# Changing a minibinder against a bacterial antibiotic biosynthesis monooxygenase

The starting design is a 79-residue helical minibinder that rests its second, third and fourth helices against a bacterial antibiotic biosynthesis monooxygenase. All structures and binding outcomes here are computed, and none is measured.

Target: MITEAVMLQVRPGMEKKYEEVFREASPLIASMKGYKGHELQRCLEVKGKYLLLVQWEQLEDHTDGFRQSSEYGKWKELLHHFYEPFPEVEHFEQVNLEKGKPVYGS

Starting design: GSPEFERLARRKAREQVEEYREELREHARNPQEFVRAVLRLMRENFPEYDHREIYRIAEAVVREAAREGLVPPEFEDYI

On binder helix 2, V35, R36 and L39 gather around F86 in a target loop, while Q32 meets target E88 and R43 pairs with target E84. On helix 3, H51, R52 and Y55 surround target H81, and R56 and E59 form salt bridges with target E77 and K76. Each design alters the baseline, meaning the best binder so far.

## H51→Y + I79→S

Is binding enhanced by H51→Y + I79→S?

Prediction: No, it is diminished. Binder H51 touches target R11, M14 and H81, hydrogen-bonding to the last, whereas tyrosine keeps only R11. Binder S79 retains the backbone hydrogen bond to target H80, so the larger ring at 51 seems the likelier cause.

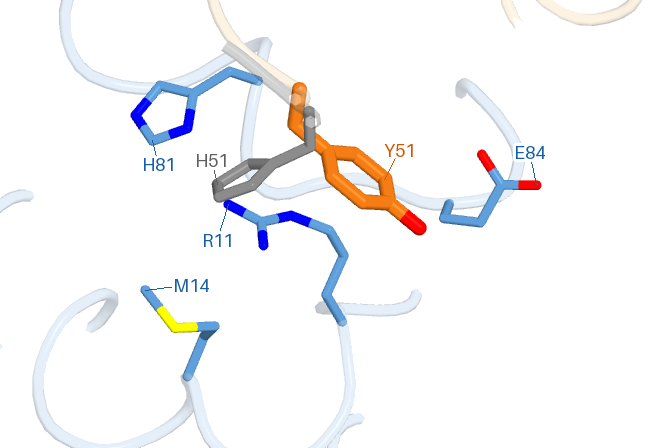
H51→Y, with the old side chain gray, the new one orange, and target R11, M14, H81 and E84 blue. Throughout, dashed lines are the polar contacts of just the one model drawn; the description keeps to bonds found in a majority of the models.

## Q32→L + Y55→I

Does Q32→L + Y55→I improve binding, or is it a liability?

Prediction: It's a serious liability, and the binder cannot be placed reliably. Binder Y55 spans target H80, H81 and F86, which a short, branched isoleucine probably cannot do. Leucine also removes a polar group beside target E88.

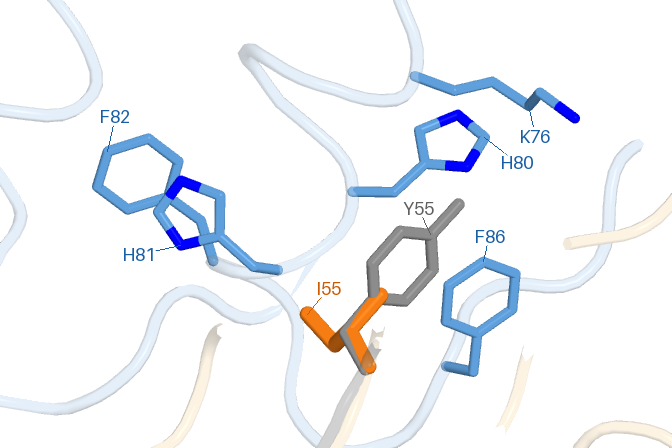
Y55→I laid onto the baseline pose, near target H80, H81 and F86.

## Q32→R + H51→Y

Q32→R + H51→Y would impair recognition of the target. True?

Prediction: True, recognition is impaired. Binder R32 gains a salt bridge to target E88 and a hydrogen bond to the target's V89 backbone. Binder Y51 bonds to target E84 but leaves M14 and H81, losses that may outweigh the gains.

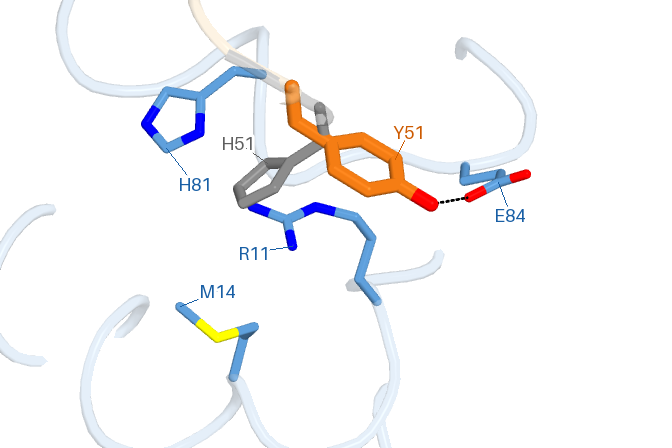
H51→Y among target R11, M14, H81 and E84.

## Q32→R + R52→L

Does the Q32→R + R52→L design bind more strongly?

Prediction: No, far more weakly, with no dependable pose. Leucine cannot reproduce the hydrogen bond from binder R52 to target H81. That may matter, although arginine at 32 could share the blame.

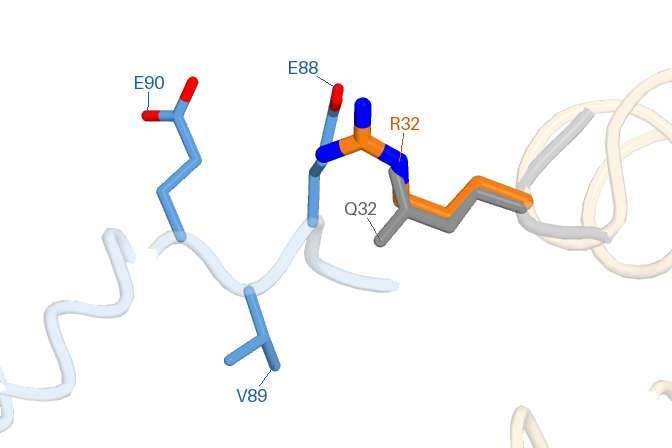
Q32→R laid onto the baseline pose, near target E88, V89 and E90.

## R52→P + I79→S

Is R52→P + I79→S a help or a liability?

Prediction: It's a liability, and the binder's placement is uncertain. Proline removes the arginine lying against target H81 and may disturb helix 3, while serine makes the binder's tail less hydrophobic.

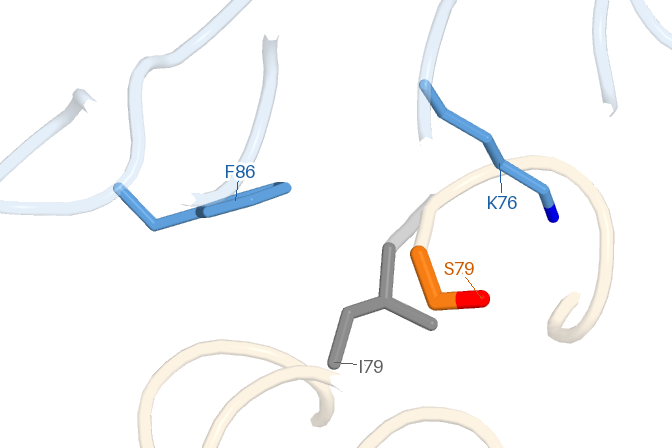
I79→S beside target K76 and F86.

## V35→I + I79→V

Is it true that V35→I + I79→V would impair recognition?

Prediction: Yes, recognition suffers. Binder V35 touches target F86, and binder I79 makes a backbone hydrogen bond to target H80. Adding a carbon at 35 and removing one at 79 might upset a close fit, but no trustworthy pose emerges to explain the loss.

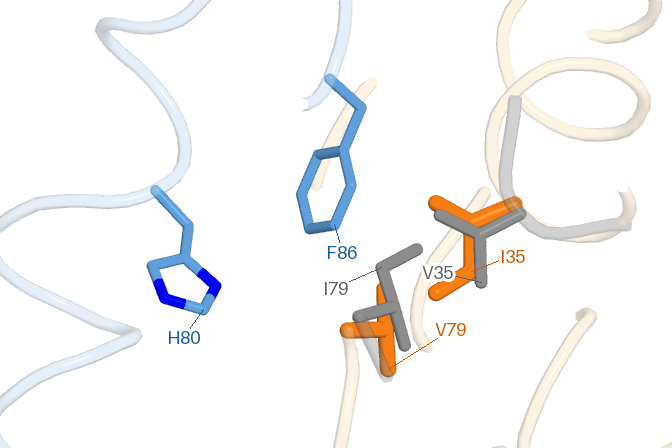
V35→I + I79→V with target H80 and F86.

## R43→Y + E76→Y

Is binding enhanced by R43→Y + E76→Y?

Prediction: No, it is essentially unaltered. Binder position 43 trades its salt bridge with target E84 for a hydrogen bond to target R11. Binder Y76 bonds to target K76, which the glutamate only grazes. Hydrogen bonds to target H81 and Q68 disappear elsewhere, perhaps cancelling the gains.

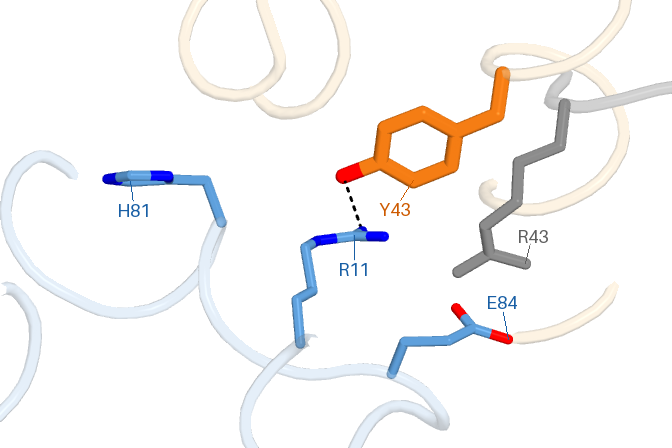
R43→Y near target R11, H81 and E84.

## F5→L + Q32→E

Does F5→L + Q32→E improve binding or hinder it?

Prediction: Neither; it's neutral. Binder position 5 has no lasting target contact. Binder E32 puts a negative charge beside target E88, but binder R36 gains a salt bridge to that glutamate, possibly offsetting the repulsion.

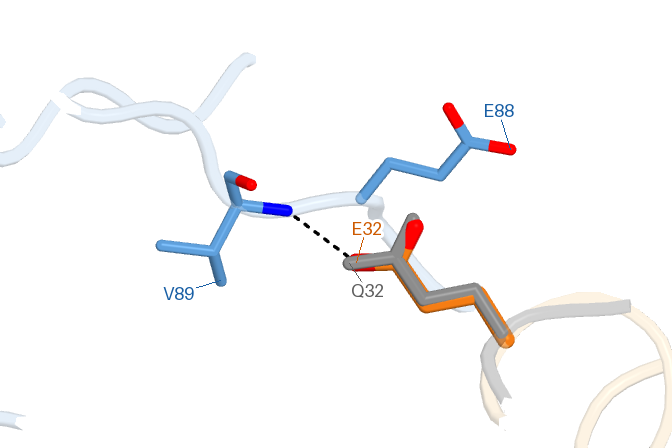
Q32→E beside target E88 and V89.

## Y55→S + R56→D

Y55→S + R56→D would impair recognition. True?

Prediction: True, and severely, leaving no credible pose. Serine is probably too small to cover target H80, H81 and F86 as the tyrosine does. Aspartate replaces the positive partner of target E77 with a like charge.

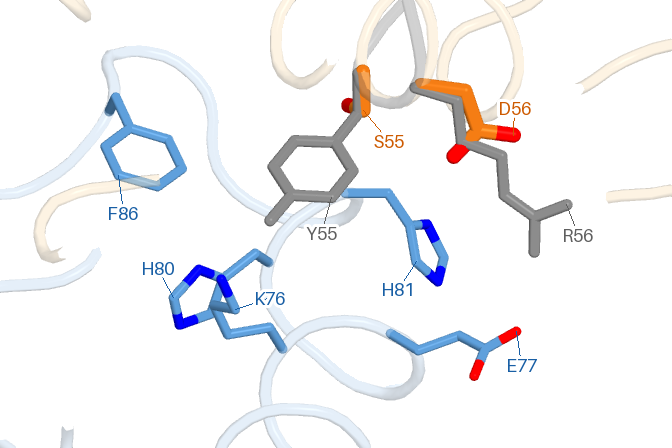
Y55→S + R56→D laid onto the baseline pose, near target E77, H80, H81 and F86.

## H51→Y + R52→E

Does H51→Y + R52→E enhance binding?

Prediction: No, binding is greatly diminished, and the pose is unresolved. Both original residues hydrogen-bond to target H81, so two supports for one site change together. Glutamate may also be unwelcome near target E77.

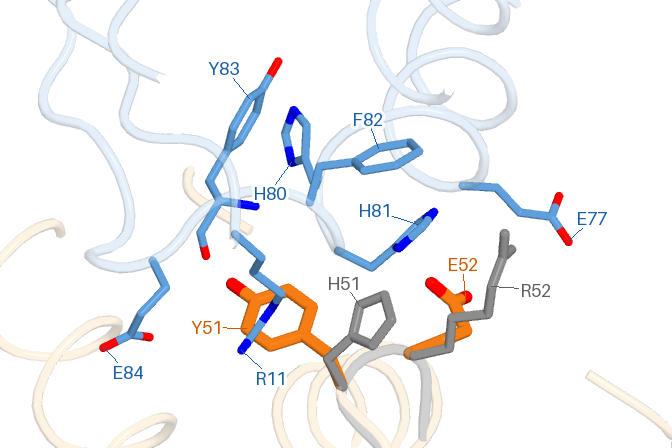
H51→Y + R52→E laid onto the baseline pose, near target R11, E77 and H81.

## R43→Y + Y55→N

Does R43→Y + Y55→N improve binding, or is it a liability?

Prediction: It's a liability. Binder Y43 again turns from target E84 to R11. Binder N55 bonds to the backbone of target H80 but gives up the ring's broad packing, and binder H51 leaves target H81. Since R43→Y also occurs in a neutral design, suspicion falls mainly on position 55.

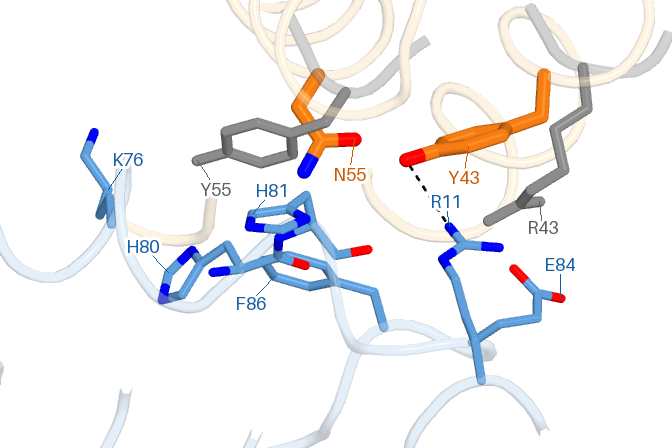
R43→Y + Y55→N with target R11, H80, H81, E84 and F86.

## L39→H + R43→E

Is it true that L39→H + R43→E would impair recognition?

Prediction: Not true; recognition improves, and this design becomes the baseline. Histidine lies against target F86, as leucine does. Binder E43 forms a salt bridge with target R11 in place of the arginine's bridge to E84, and binder Q32 gains a bond to the target's V89 backbone. Target R11 may be the better charge partner, though neither change is tested alone.

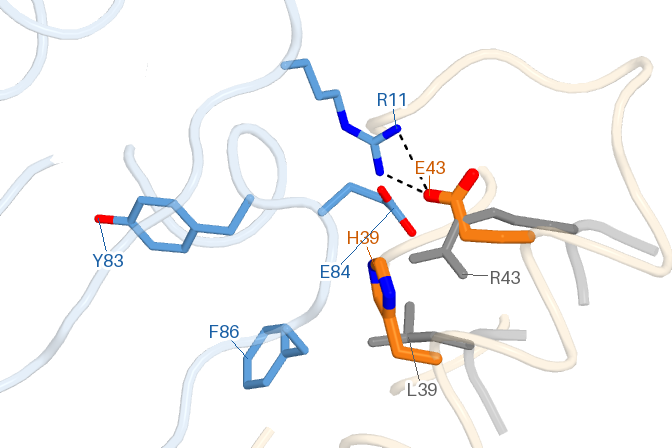
L39→H + R43→E with target R11, E84 and F86.

## Q32→R + D77→R

Is binding enhanced by adding Q32→R + D77→R?

Prediction: No, it falls sharply, and no reliable pose remains. In the baseline, binder Q32 bonds to target V89, and binder D77 to target Q68 and Y72. Two long, positive side chains may fit poorly where shorter ones serve.

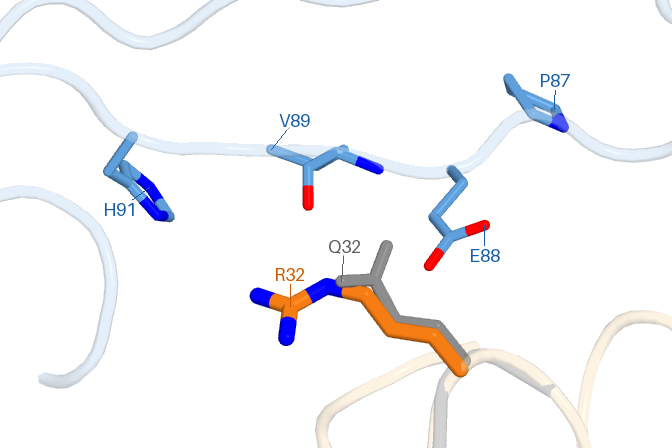
Q32→R near target P87, E88 and V89.

## H39→L + D77→R

Does H39→L + D77→R help binding or hurt it?

Prediction: It hurts. The restored leucine still touches target F86. Binder R77 keeps the backbone bond to target Y72 but touches Q68 without a hydrogen bond. Binder Y55 and I79 also lose contact with target F86, which may cost more than new bonds from the binder's tail return.

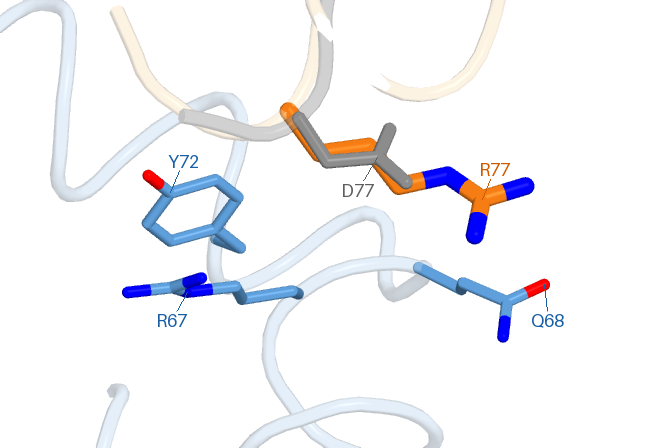
D77→R beside target R67, Q68 and Y72.

## H51→P + Y78→L

H51→P + Y78→L would impair recognition. True?

Prediction: Not true; recognition improves, and both changes join the baseline. Proline touches only target R11, giving up M14 and H81, while leucine takes over the tyrosine's contact with target R67. Binder R36 regains its packing against target F86, but the contacts hardly explain the gain. Proline may steady the start of helix 3. The result also suggests that lost histidine contacts alone do not explain the designs with Y51.

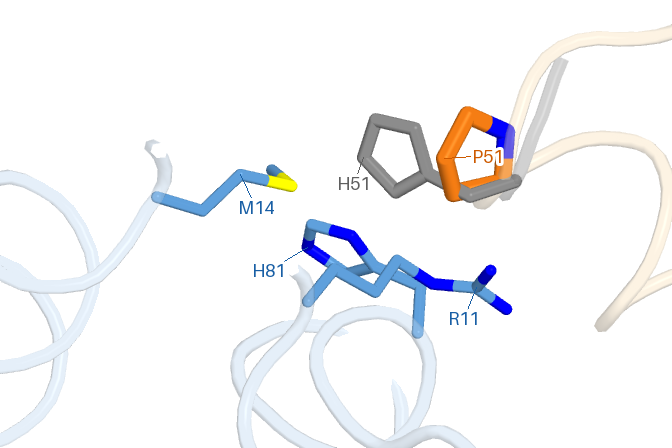
H51→P near target R11, M14 and H81.

## Q32→Y + R36→K

Does the Q32→Y + R36→K design bind more strongly?

Prediction: No, more weakly. Tyrosine keeps the glutamine's contacts and adds a hydrogen bond to target R67. Lysine, however, touches only target P85, losing the arginine's salt bridge to E88 and its packing and backbone bond at F86. Positive charge alone seems a poor substitute for arginine's broad, hydrogen-bonding tip.

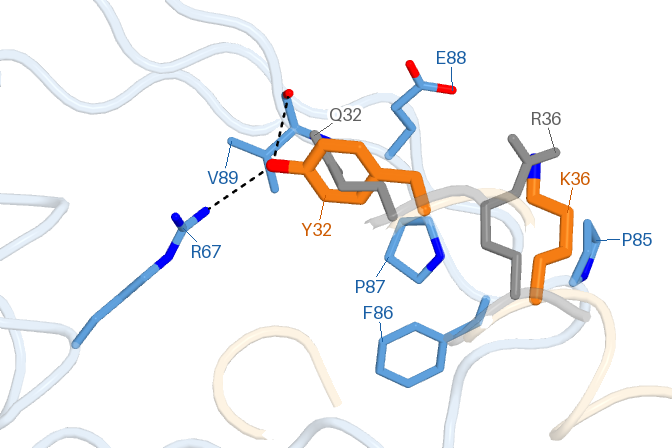
Q32→Y + R36→K with target R67, P85, F86, E88 and V89.

## H39→A + P51→Y

Is H39→A + P51→Y an improvement or a liability?

Prediction: It's a major liability, with the binder's position left in doubt. Alanine probably leaves a gap where binder H39 meets target F86, and tyrosine replaces the compact proline beside target R11 with a bulky ring.

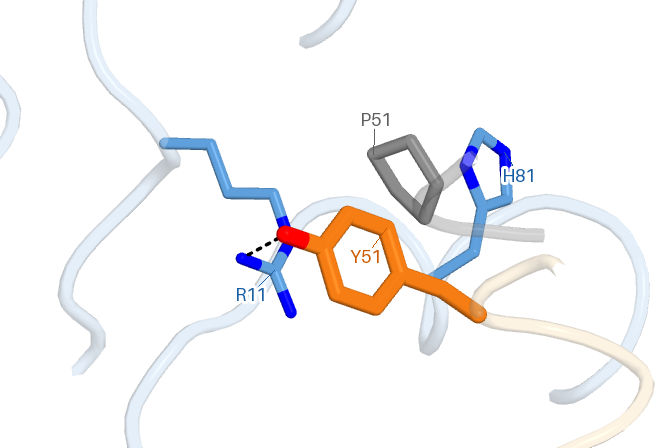
P51→Y beside target R11 and H81.

## Q32→H + R36→W

Is it true that Q32→H + R36→W would impair recognition?

Prediction: Yes, badly, and no convincing pose is found. Binder Q32 and R36 hold the target loop through its backbone at V89 and F86. Rigid rings may miss those bonds, and tryptophan cannot form the salt bridge to target E88.

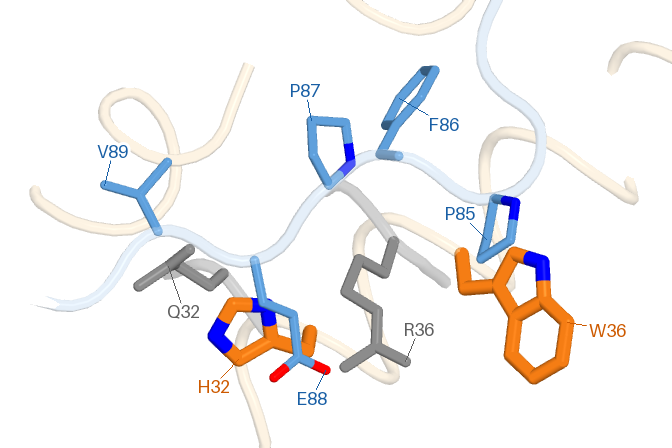
Q32→H + R36→W along target residues P85 to V89.

## N30→R + E33→K

Is binding enhanced by N30→R + E33→K?

Prediction: Yes, it is enhanced, and both changes are kept. Neither original residue has a stable target contact, nor does the new R30. Binder K33 reaches target E88 and forms a salt bridge. Reversing the charge near this acidic residue plausibly helps, though a contribution from R30 cannot be excluded.

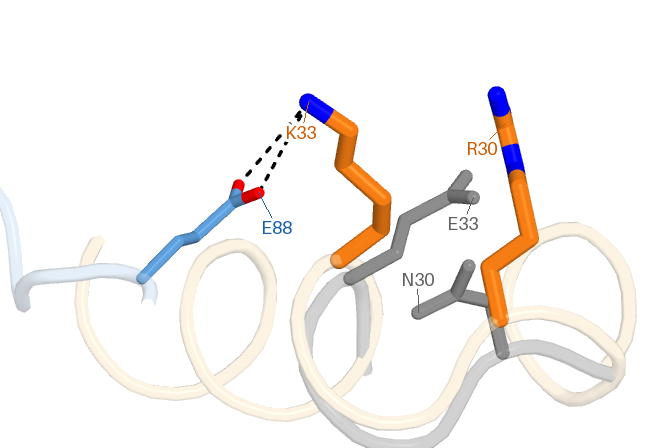
N30→R + E33→K with target E88.

## L39→H + R43→E + H51→P + Y78→L + N30→R + E33→K

Which design is best overall? The one carrying these six changes is predicted to bind far better than the start, with a confidently modelled interface.

Final design: GSPEFERLARRKAREQVEEYREELREHARRPQKFVRAVHRLMEENFPEYDPREIYRIAEAVVREAAREGLVPPEFEDLI

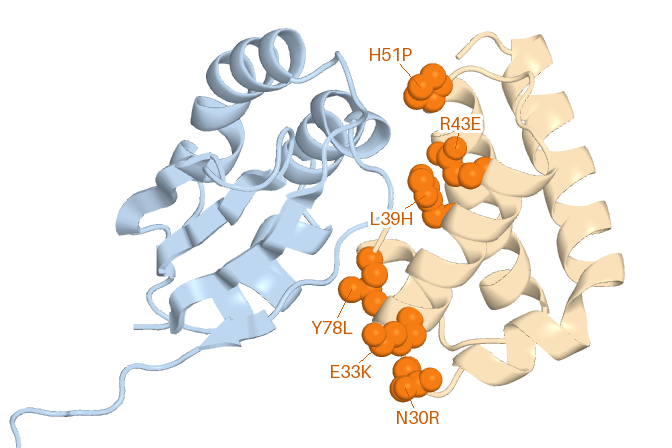
The final complex, with the target pale blue, the binder pale orange, and side chains that differ from the start as orange spheres.

## What does this target want from a binder?

The predictions favor close packing around target F86, supplied by binder V35, H39, Y55 and I79, with the aromatic Y55 also covering target H80 and H81. Binder R52 lends a long polar side chain beside target H81, while binder Q32 and R36 hydrogen-bond to the target loop's backbone.

Around this center, they favor complementary charges: binder K33 and R36 against target E88, binder E43 against target R11, and binder E59 against target K76. Proline at binder position 51, aspartate at 77 and leucine at 78 complete the favored design.

They argue against shrinking binder Y55, replacing R36 or R52, and placing tyrosine at 51 or arginine at 32 or 77. Because the changes come in pairs, each single-position preference remains an inference.